# Tuning a minibinder against an Lrp/AsnC regulator

An exposed β-strand poses a particular chemical problem. Its backbone offers hydrogen bonds that almost any other strand could satisfy, so a binder has to get its specificity from side chains, matching the mix of greasy and polar groups on and around that strand. Here the target is an Lrp/AsnC family transcriptional regulator from Salipiger sp., possibly just one domain of it, and the binder is a 66-residue miniprotein. All the structures and binding outcomes below come from computation, and none has been measured.

Target sequence: MLDDTDRRILRQFQADPEAASSVLAGRAGVTPSTLARRLAAMRASGVLRGVRGVIHWPSLGYEVEVSLRVTLDKTAPRAFDDFIGAARQVPEVIEIQTFLGSLDVRLAVVARDLAHYQVLYREKLLELPHISDIAALMHVAMVKSDETVPL

Starting binder: DNYPEDFINVYIFRYKKGGKIYFRLILKYYNKKGKLLEELDKIYPEKDLDKMWDTIREFIRKAKES

Computed backbone of the complex, before any changes:
């Protein structure tokens, strides 16, 4: 169970995960040793799972971002293992998320443009094992081509 | 509430009906302020999947002309 000190630490950490530990400790109203001990305990317990970068994919030349929700065939005994294993081999799949108590898997997918995604969808995504249903939300940024020219 | 650029959301739902596979396409064009400017909702049987992709391409092309 998190106490008030743990919550203060998490608020400051979430706001600025790259701040020096002395700065975070000061902002959270604790000593640096208390900060270090509490963060270590939260990592060990799984409360603090990690830190990740958030990338603006269109700036790297990826005009197409897709959130896929795939419903797996629950009658297949290895549905999750087979699907996840295959999905991990698709380079354009940048995130795989599962949900407790659900047969749904969410994939985050990036592609350079619509033509790339069309081929990817047909040749790789639809070929993933044990698919029952797919729902896709594709976000297409309307970026001028001269804004994406490499320098 | 402003976005870096105009954008199009493309929803594709693959489902079975009567033993046959269908794709429902929903297209929504939004300006930078998040206002919906254009929308399309159409169903394609599996054999017409290439036509669905053509529809998406044409919708994007028309949005770029404005």
């Amino acid at each position: 169970m998190l106490d008030d000190t743990d919550r203060r630490i998490l608020r400051q950490f979430q706001a600025d995960p790259e701040a020096a530990s002395s700065v975070l400790a000061g902002r959270a109203g604790v000593t640096p040793s208390t900060l270090a001990r509490r963060l270590a305990a939260m990592r060990a317990s799984g409360v603090l799972r990690g830190v990740r970068g958030v990338i603006h994919w269109p700036s790297l030349g990826y005009e197409v971002e897709v959130s896929l929700r795939v419903t797996l065939d629950k009658t297949a005994p290895r549905a999750f293992d087979d699907f996840i294993g295959a999905a991990r081999q698709v380079p354009e799949v940048i995130e795989i998320q599962t949900f407790l108590g659900s047969l749904d898997v969410r994939l985050a997918v990036v592609a350079r443009d619509l033509a790339h995604y069309q081929v990817l969808y047909r040749e790789k995504l639809l070929e993933l094992p044990h698919i029952s249903d797919i729902a896709a939300l594709m976000h297409v940024a309307m970026v001028k081509s001269d804004e994406t020219v490499p320098l | 509430d402003n976005y870096p650029e105009d954008f199009i959301n493309v929803y594709i739902f693959r489902y079975k009906k009567g033993g046959k596979i269908y794709f429902r396409l929903i297209l929504k064009y939004y300006n930078k302020k998040g206002k919906l400017l254009e929308e399309l909702d159409k169903i394609y049987p599996e054999k017409d999947l290439d036509k669905m992709w053509d529809t998406i391409r044409e919708f994007i092309r028309k949005a770029k002309e404005s």

In the starting model, the binder's first strand pairs with the target's backbone from Ile134 to Met142. The binder's helix lies against a target helix bearing Leu114, Tyr117, Gln118 and Tyr121. Each trial makes a mutation in the incumbent, the best design so far, and is judged against it.

1. Does the I12E variant gain or lose affinity for the target? Prediction: it gains affinity. In the binder's first strand, Ile12 hydrogen-bonds to target Ala136 through its backbone. Glu12 keeps that link, and also rests against target Tyr121 and hydrogen-bonds to it. A carboxylate is a good partner for a tyrosine hydroxyl, which probably explains the gain, even though binder Glu5 slips off target Met142. I12E is carried forward.

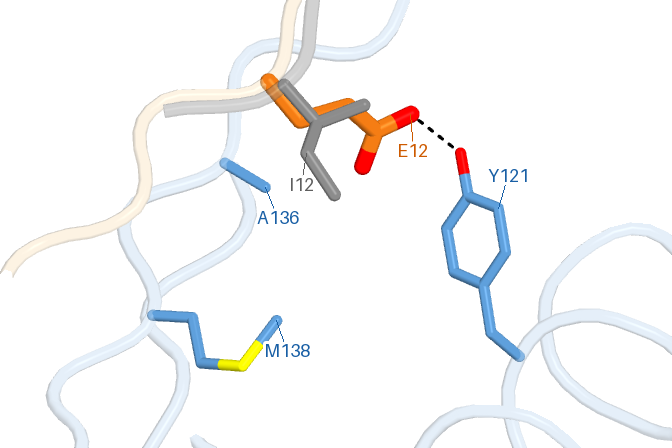
I12E beside target Tyr121, Ala136 and Met138, with the old side chain in gray, the new one in orange and target residues in blue. Each close-up shows one of several predicted models, with close polar atoms joined by dashes; the discussion ignores those that don't recur across predictions.

2. Should I expect F7L to leave binding intact, or change it? Prediction: change it, for the worse. Phe7, early in the binder's first strand, lies against target His139, and leucine does too, though without a flat ring to offer the imidazole. Binder Glu5 regains target Met142, but binder Pro4 and Ile60 lose touch with target His56 and Met142, respectively. Phe7 stays.

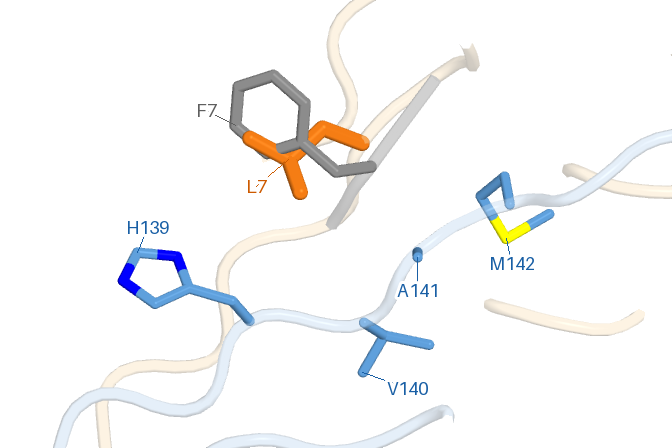
F7L with target His139, Val140, Ala141 and Met142.

3. Which binds more strongly, Y15R or the incumbent? Prediction: neither; they look about equivalent. Binder Tyr15, farther along the same strand, only grazes target Asp133. Arginine might seem a natural partner for that acid, but it merely brushes Asp133 and Ala135 and forms no salt bridge. Binder Glu5 settles against target Met142 and Val143 to no evident benefit, and the incumbent stands.

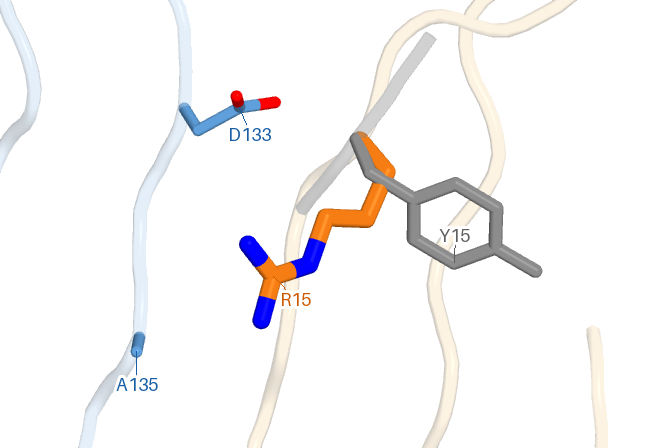
Y15R near target Asp133 and Ala135.

4. Does E12K make this a better binder? Prediction: no, a far worse one. Binder Glu12 hydrogen-bonds to target Tyr121, and with lysine in its place the model cannot dock the binder reliably. Lysine cannot accept a hydrogen bond as glutamate does, and it brings positive charge toward a helix that already carries target Arg122. Either could contribute, though there is no trustworthy structure to check. Glu12 is kept.

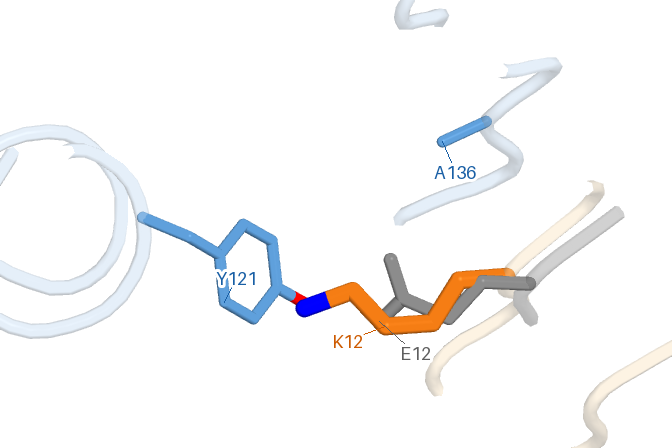
E12K laid onto the earlier design's pose, with target Tyr121 and Ala136.

5. What is the impact of D50W on binding strength? Prediction: it decreases sharply. Asp50, in the binder's helix, forms a salt bridge with target Arg122. Tryptophan removes the charge and adds a great deal of bulk, and no dependable complex emerges. An indole can stack on arginine in principle, but that does not seem to replace the ion pair here. The mutation is dropped.

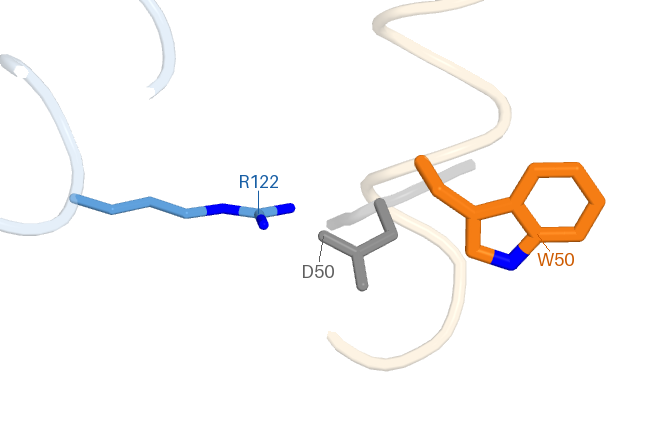
D50W next to target Arg122.

6. Is F7Y worth synthesizing if my goal is tighter binding? Prediction: probably not; binding looks essentially unchanged. Tyrosine sits against target His139 just as binder Phe7 does. Since leucine fares worse, an aromatic ring seems to be the useful feature, with the hydroxyl optional. Binder Pro4 and Glu5 let go of target His56 at no apparent cost, which suggests those contacts matter little. The incumbent keeps Phe7.

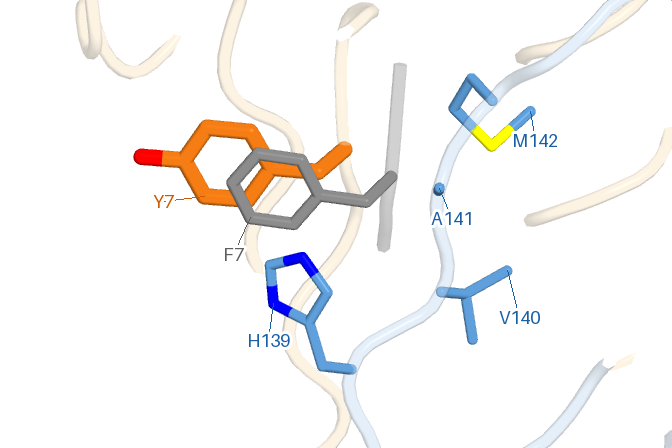
F7Y with target His139, Val140, Ala141 and Met142.

7. Does D50Y gain or lose affinity relative to the incumbent? Prediction: it loses a great deal. Binder Asp50 again gives up its salt bridge to target Arg122, and again the model finds no convincing placement. Tyrosine's polar hydroxyl is apparently no substitute for a carboxylate. Both replacements are large as well as neutral, however, so lost charge cannot be separated from crowding. Asp50 remains.

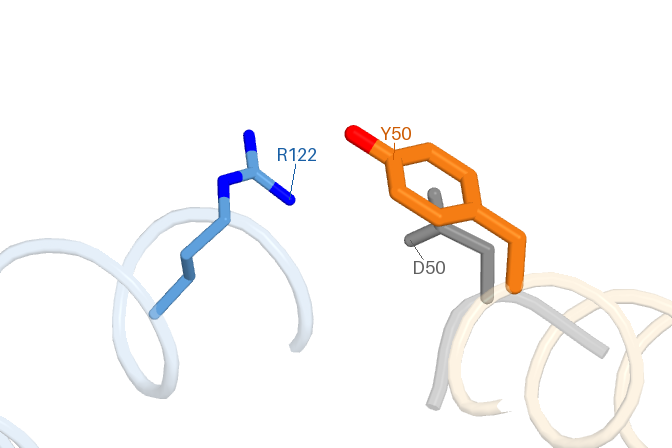
D50Y next to target Arg122.

8. Will W53V leave binding intact, or change it? Prediction: change it, much for the worse. Trp53 reaches from the binder's helix into a patch formed by target Leu114, Tyr117, Gln118, Tyr121 and Met138. With valine there, the binding mode becomes too uncertain to read. So short a side chain presumably leaves most of the patch uncovered, and it is not adopted.

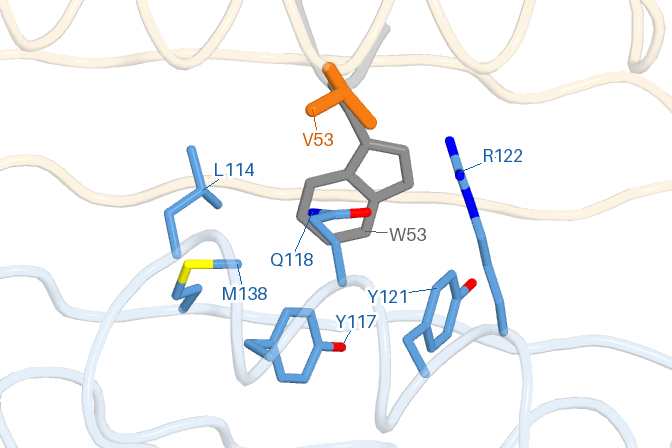
W53V facing target Leu114, Tyr117, Gln118, Tyr121, Arg122 and Met138.

9. How does W53I rank against the incumbent? Prediction: the incumbent binds far more strongly. Of the patch that binder Trp53 covers, isoleucine reaches only target Gln118, and binder Glu5's renewed contact with target Met142 does not compensate. Hydrophobicity alone seems insufficient. Valine and isoleucine both lack the reach and flat face of a ring, and their β-branching is less comfortable in a helix. The incumbent is unchanged.

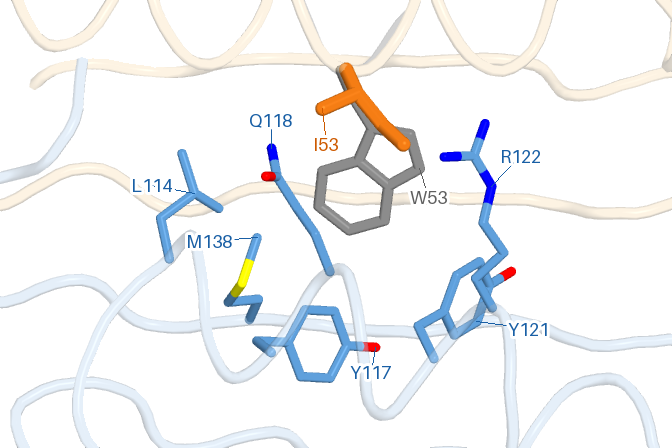
W53I facing target Leu114, Tyr117, Gln118, Tyr121, Arg122 and Met138.

10. Does I8V improve the binder? Prediction: no, it binds worse. Binder Ile8 pairs its backbone with target Val140 and leans its side chain on Met142. Valine, one carbon shorter, loses both interactions and only skims target Met138 and Val140. Binder Ile60 picks up target Leu114, but binder Pro4 and Glu5 leave target His56, and Glu5 also leaves Ala141. The extra carbon may help seat this end of the strand, so Ile8 stays.

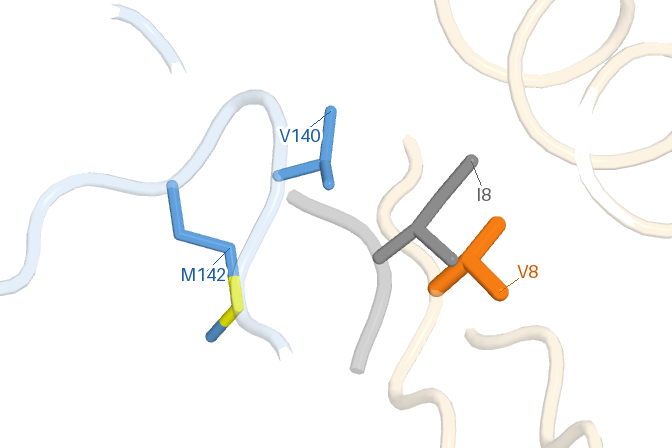
I8V beside target Val140 and Met142.

11. How does F13Y affect binding strength? Prediction: it is about the same. Phe13, in the binder's first strand, covers target Ala135, and tyrosine does likewise without finding a target partner for its hydroxyl. The contacts from binder Pro4 and Glu5 to target His56 disappear, once more without an evident penalty. Phe13 is retained.

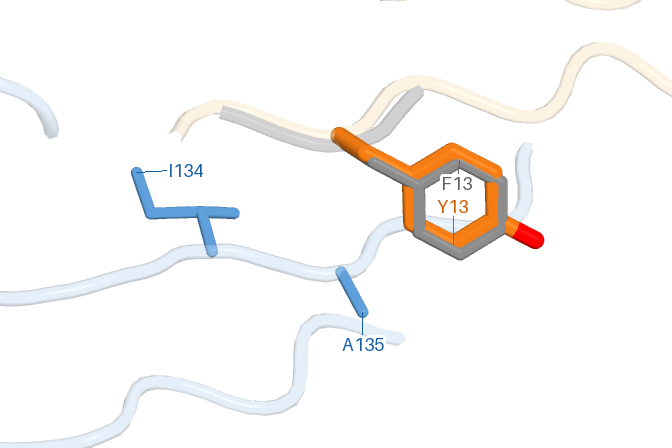
F13Y over target Ile134 and Ala135.

12. Is I56W worth making for tighter binding? Prediction: no, it probably binds worse. Ile56, on the binder's helix, touches target Leu114, while tryptophan reaches both Leu114 and Met138. Meanwhile binder Pro4 and Glu5 part from target His56, and Glu5 from Ala141. The larger ring may nudge the binder out of its preferred seat, a reminder that added contact need not mean a better fit. Ile56 stays.

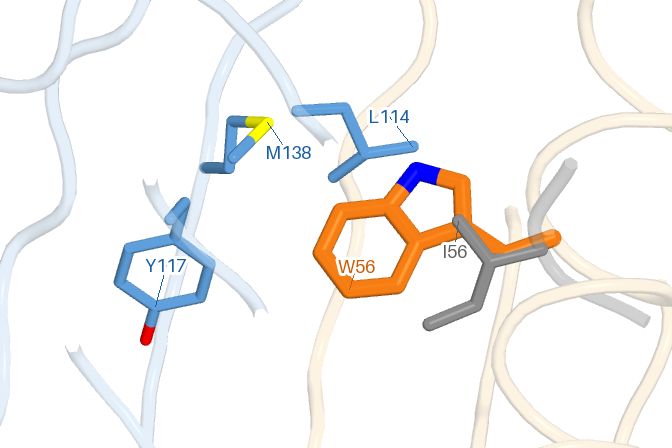
I56W among target Leu114, Tyr117 and Met138.

13. Does the D6E variant gain or lose affinity? Prediction: it gains affinity. Asp6, in the loop leading into the binder's first strand, lies against target Met142 and shares a backbone hydrogen bond with it. Glutamate does the same, and the only addition is that neighboring binder Glu5 meets target Val143. That contact also appears with Y15R without helping, so the contacts do not really explain the gain. D6E joins I12E in the incumbent.

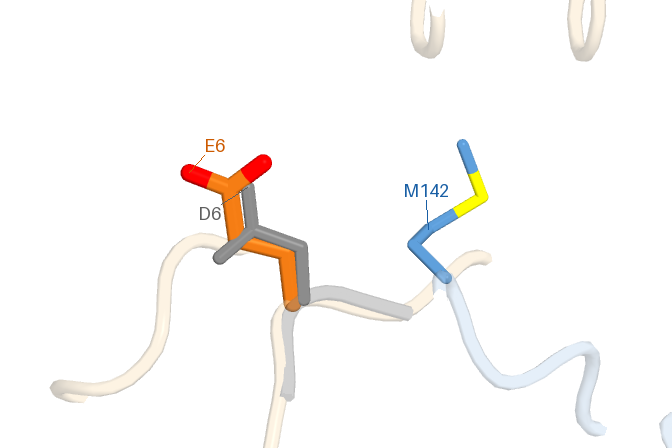
D6E beside target Met142.

14. Should I expect N9D to preserve binding, or alter it? Prediction: alter it, for the worse. In the binder's first strand, Asn9 rests on target Leu137 and hydrogen-bonds to His139. Aspartate keeps both interactions, but binder Arg14 loses target Leu126 and binder Ile60 loses target Met142. One possible reason for the decline is that a charge costs more than a neutral amide to strip of water beside a leucine. Asn9 is kept.

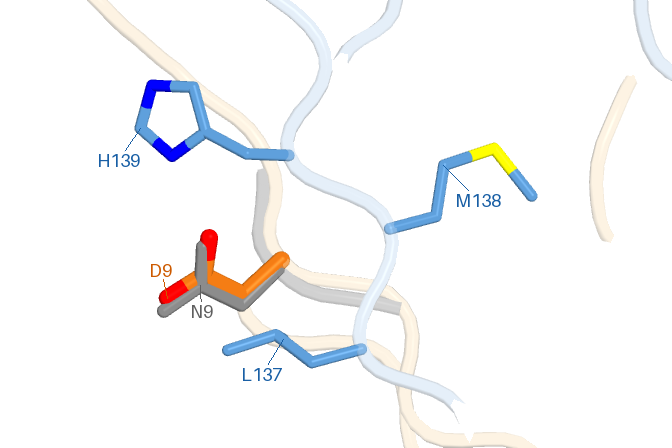
N9D with target Leu137, Met138 and His139.

15. Which binds more strongly, W53F or the incumbent? Prediction: the variant appears far stronger. Phenylalanine meets target Leu114, Tyr117, Gln118 and Tyr121, just as binder Trp53 does in the incumbent. The new contacts lie elsewhere: binder Arg14 settles against target Ile131 and hydrogen-bonds to the backbone of Ser132, and binder Phe23 reaches target Leu126. A plausible reading is that the smaller ring still covers the patch, which valine and isoleucine apparently cannot, while letting the binder sit more snugly. W53F is carried forward.

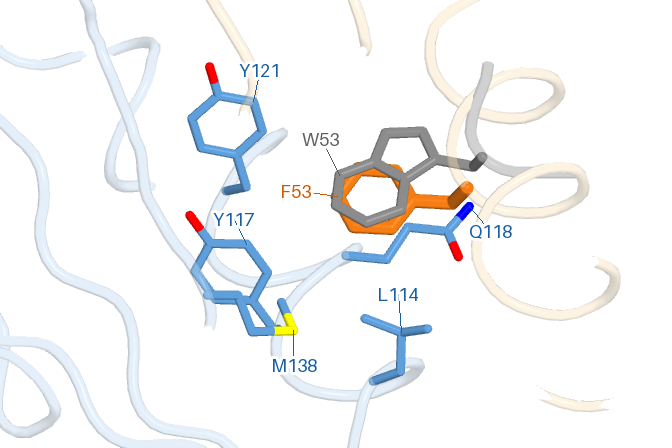
W53F facing target Leu114, Tyr117, Gln118, Tyr121 and Met138.

16. Does A63V make this a better binder? Prediction: no, a worse one. Ala63, late in the binder's helix, makes only glancing contact with target Met142, and valine gets no better grip. Binder Arg14 loses its hold on target Ile131 and Ser132. Valine is a poorer helix former than alanine and could shift the binder's packing, though the link to so distant a loss is uncertain. Ala63 remains.

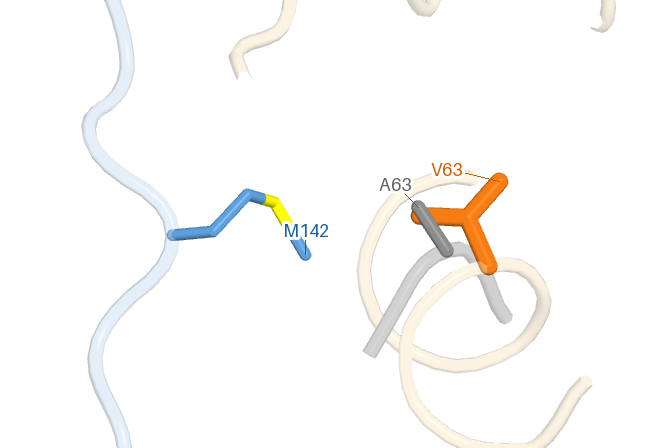
A63V near target Met142.

17. What does E5L do to binding strength? Prediction: it decreases steeply. Glu5, in the binder's opening loop, lightly touches target Ala141, Met142 and Val143, whereas leucine brushes only Met142. Binder Glu6 no longer rests against that methionine, and binder Arg14 comes away from target Ile131 and Ser132. Glutamate's slight direct contacts hardly account for so large an effect, so its charge or its influence on the loop's shape may matter. The mutation is discarded.

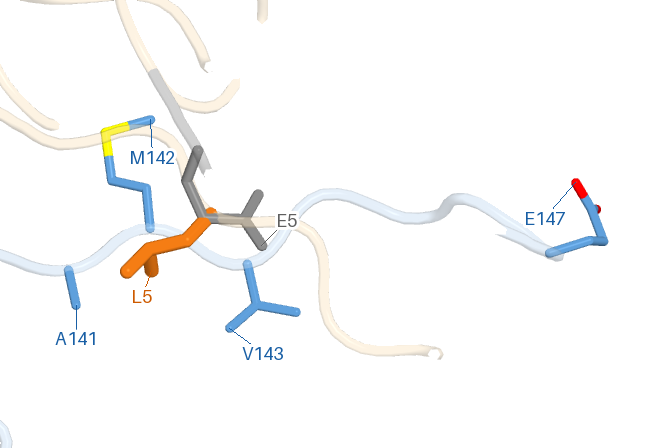
E5L with target Ala141, Met142, Val143 and Glu147.

The best design overall is D6E/I12E/W53F. It is predicted to bind far better than the starting binder, and its interface is modelled with confidence.

Final binder: DNYPEEFINVYEFRYKKGGKIYFRLILKYYNKKGKLLEELDKIYPEKDLDKMFDTIREFIRKAKES

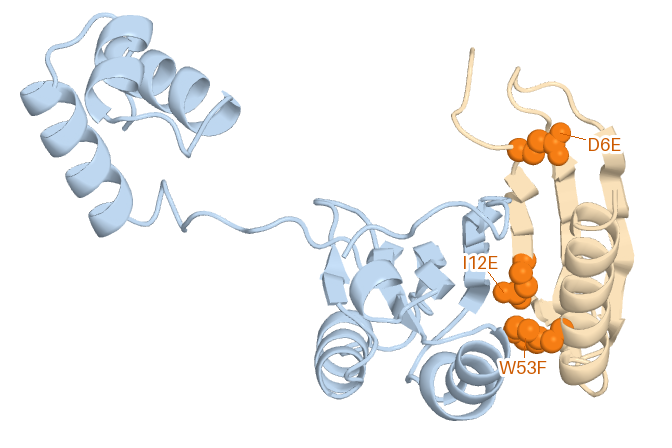
The whole final complex, with the target in pale blue, the binder in pale orange and the side chains that differ from the start as orange spheres.

So what does this target want? The predictions favor a binder that pairs with the target's strand through the backbone at binder positions 6, 8, 10, 12 and 14. Along that stretch they prefer glutamate at 6, phenylalanine or tyrosine at 7 against target His139, isoleucine at 8 against Met142, neutral asparagine at 9, and glutamate at 12 to hydrogen-bond with Tyr121. Binder Arg14 secures the far end at target Ile131 and Ser132. Position 13 accepts phenylalanine or tyrosine, and position 15 tolerates tyrosine or arginine.

On the binder's helix, the predictions favor aspartate at 50 opposite target Arg122 and an aromatic ring at 53, with phenylalanine well ahead of tryptophan. They weigh most heavily against lysine at 12, bulky aromatics at 50, valine or isoleucine at 53, and leucine in place of Glu5. They also discourage trimming positions 7 and 8, putting an acid at 9, and enlarging Ile56 or Ala63.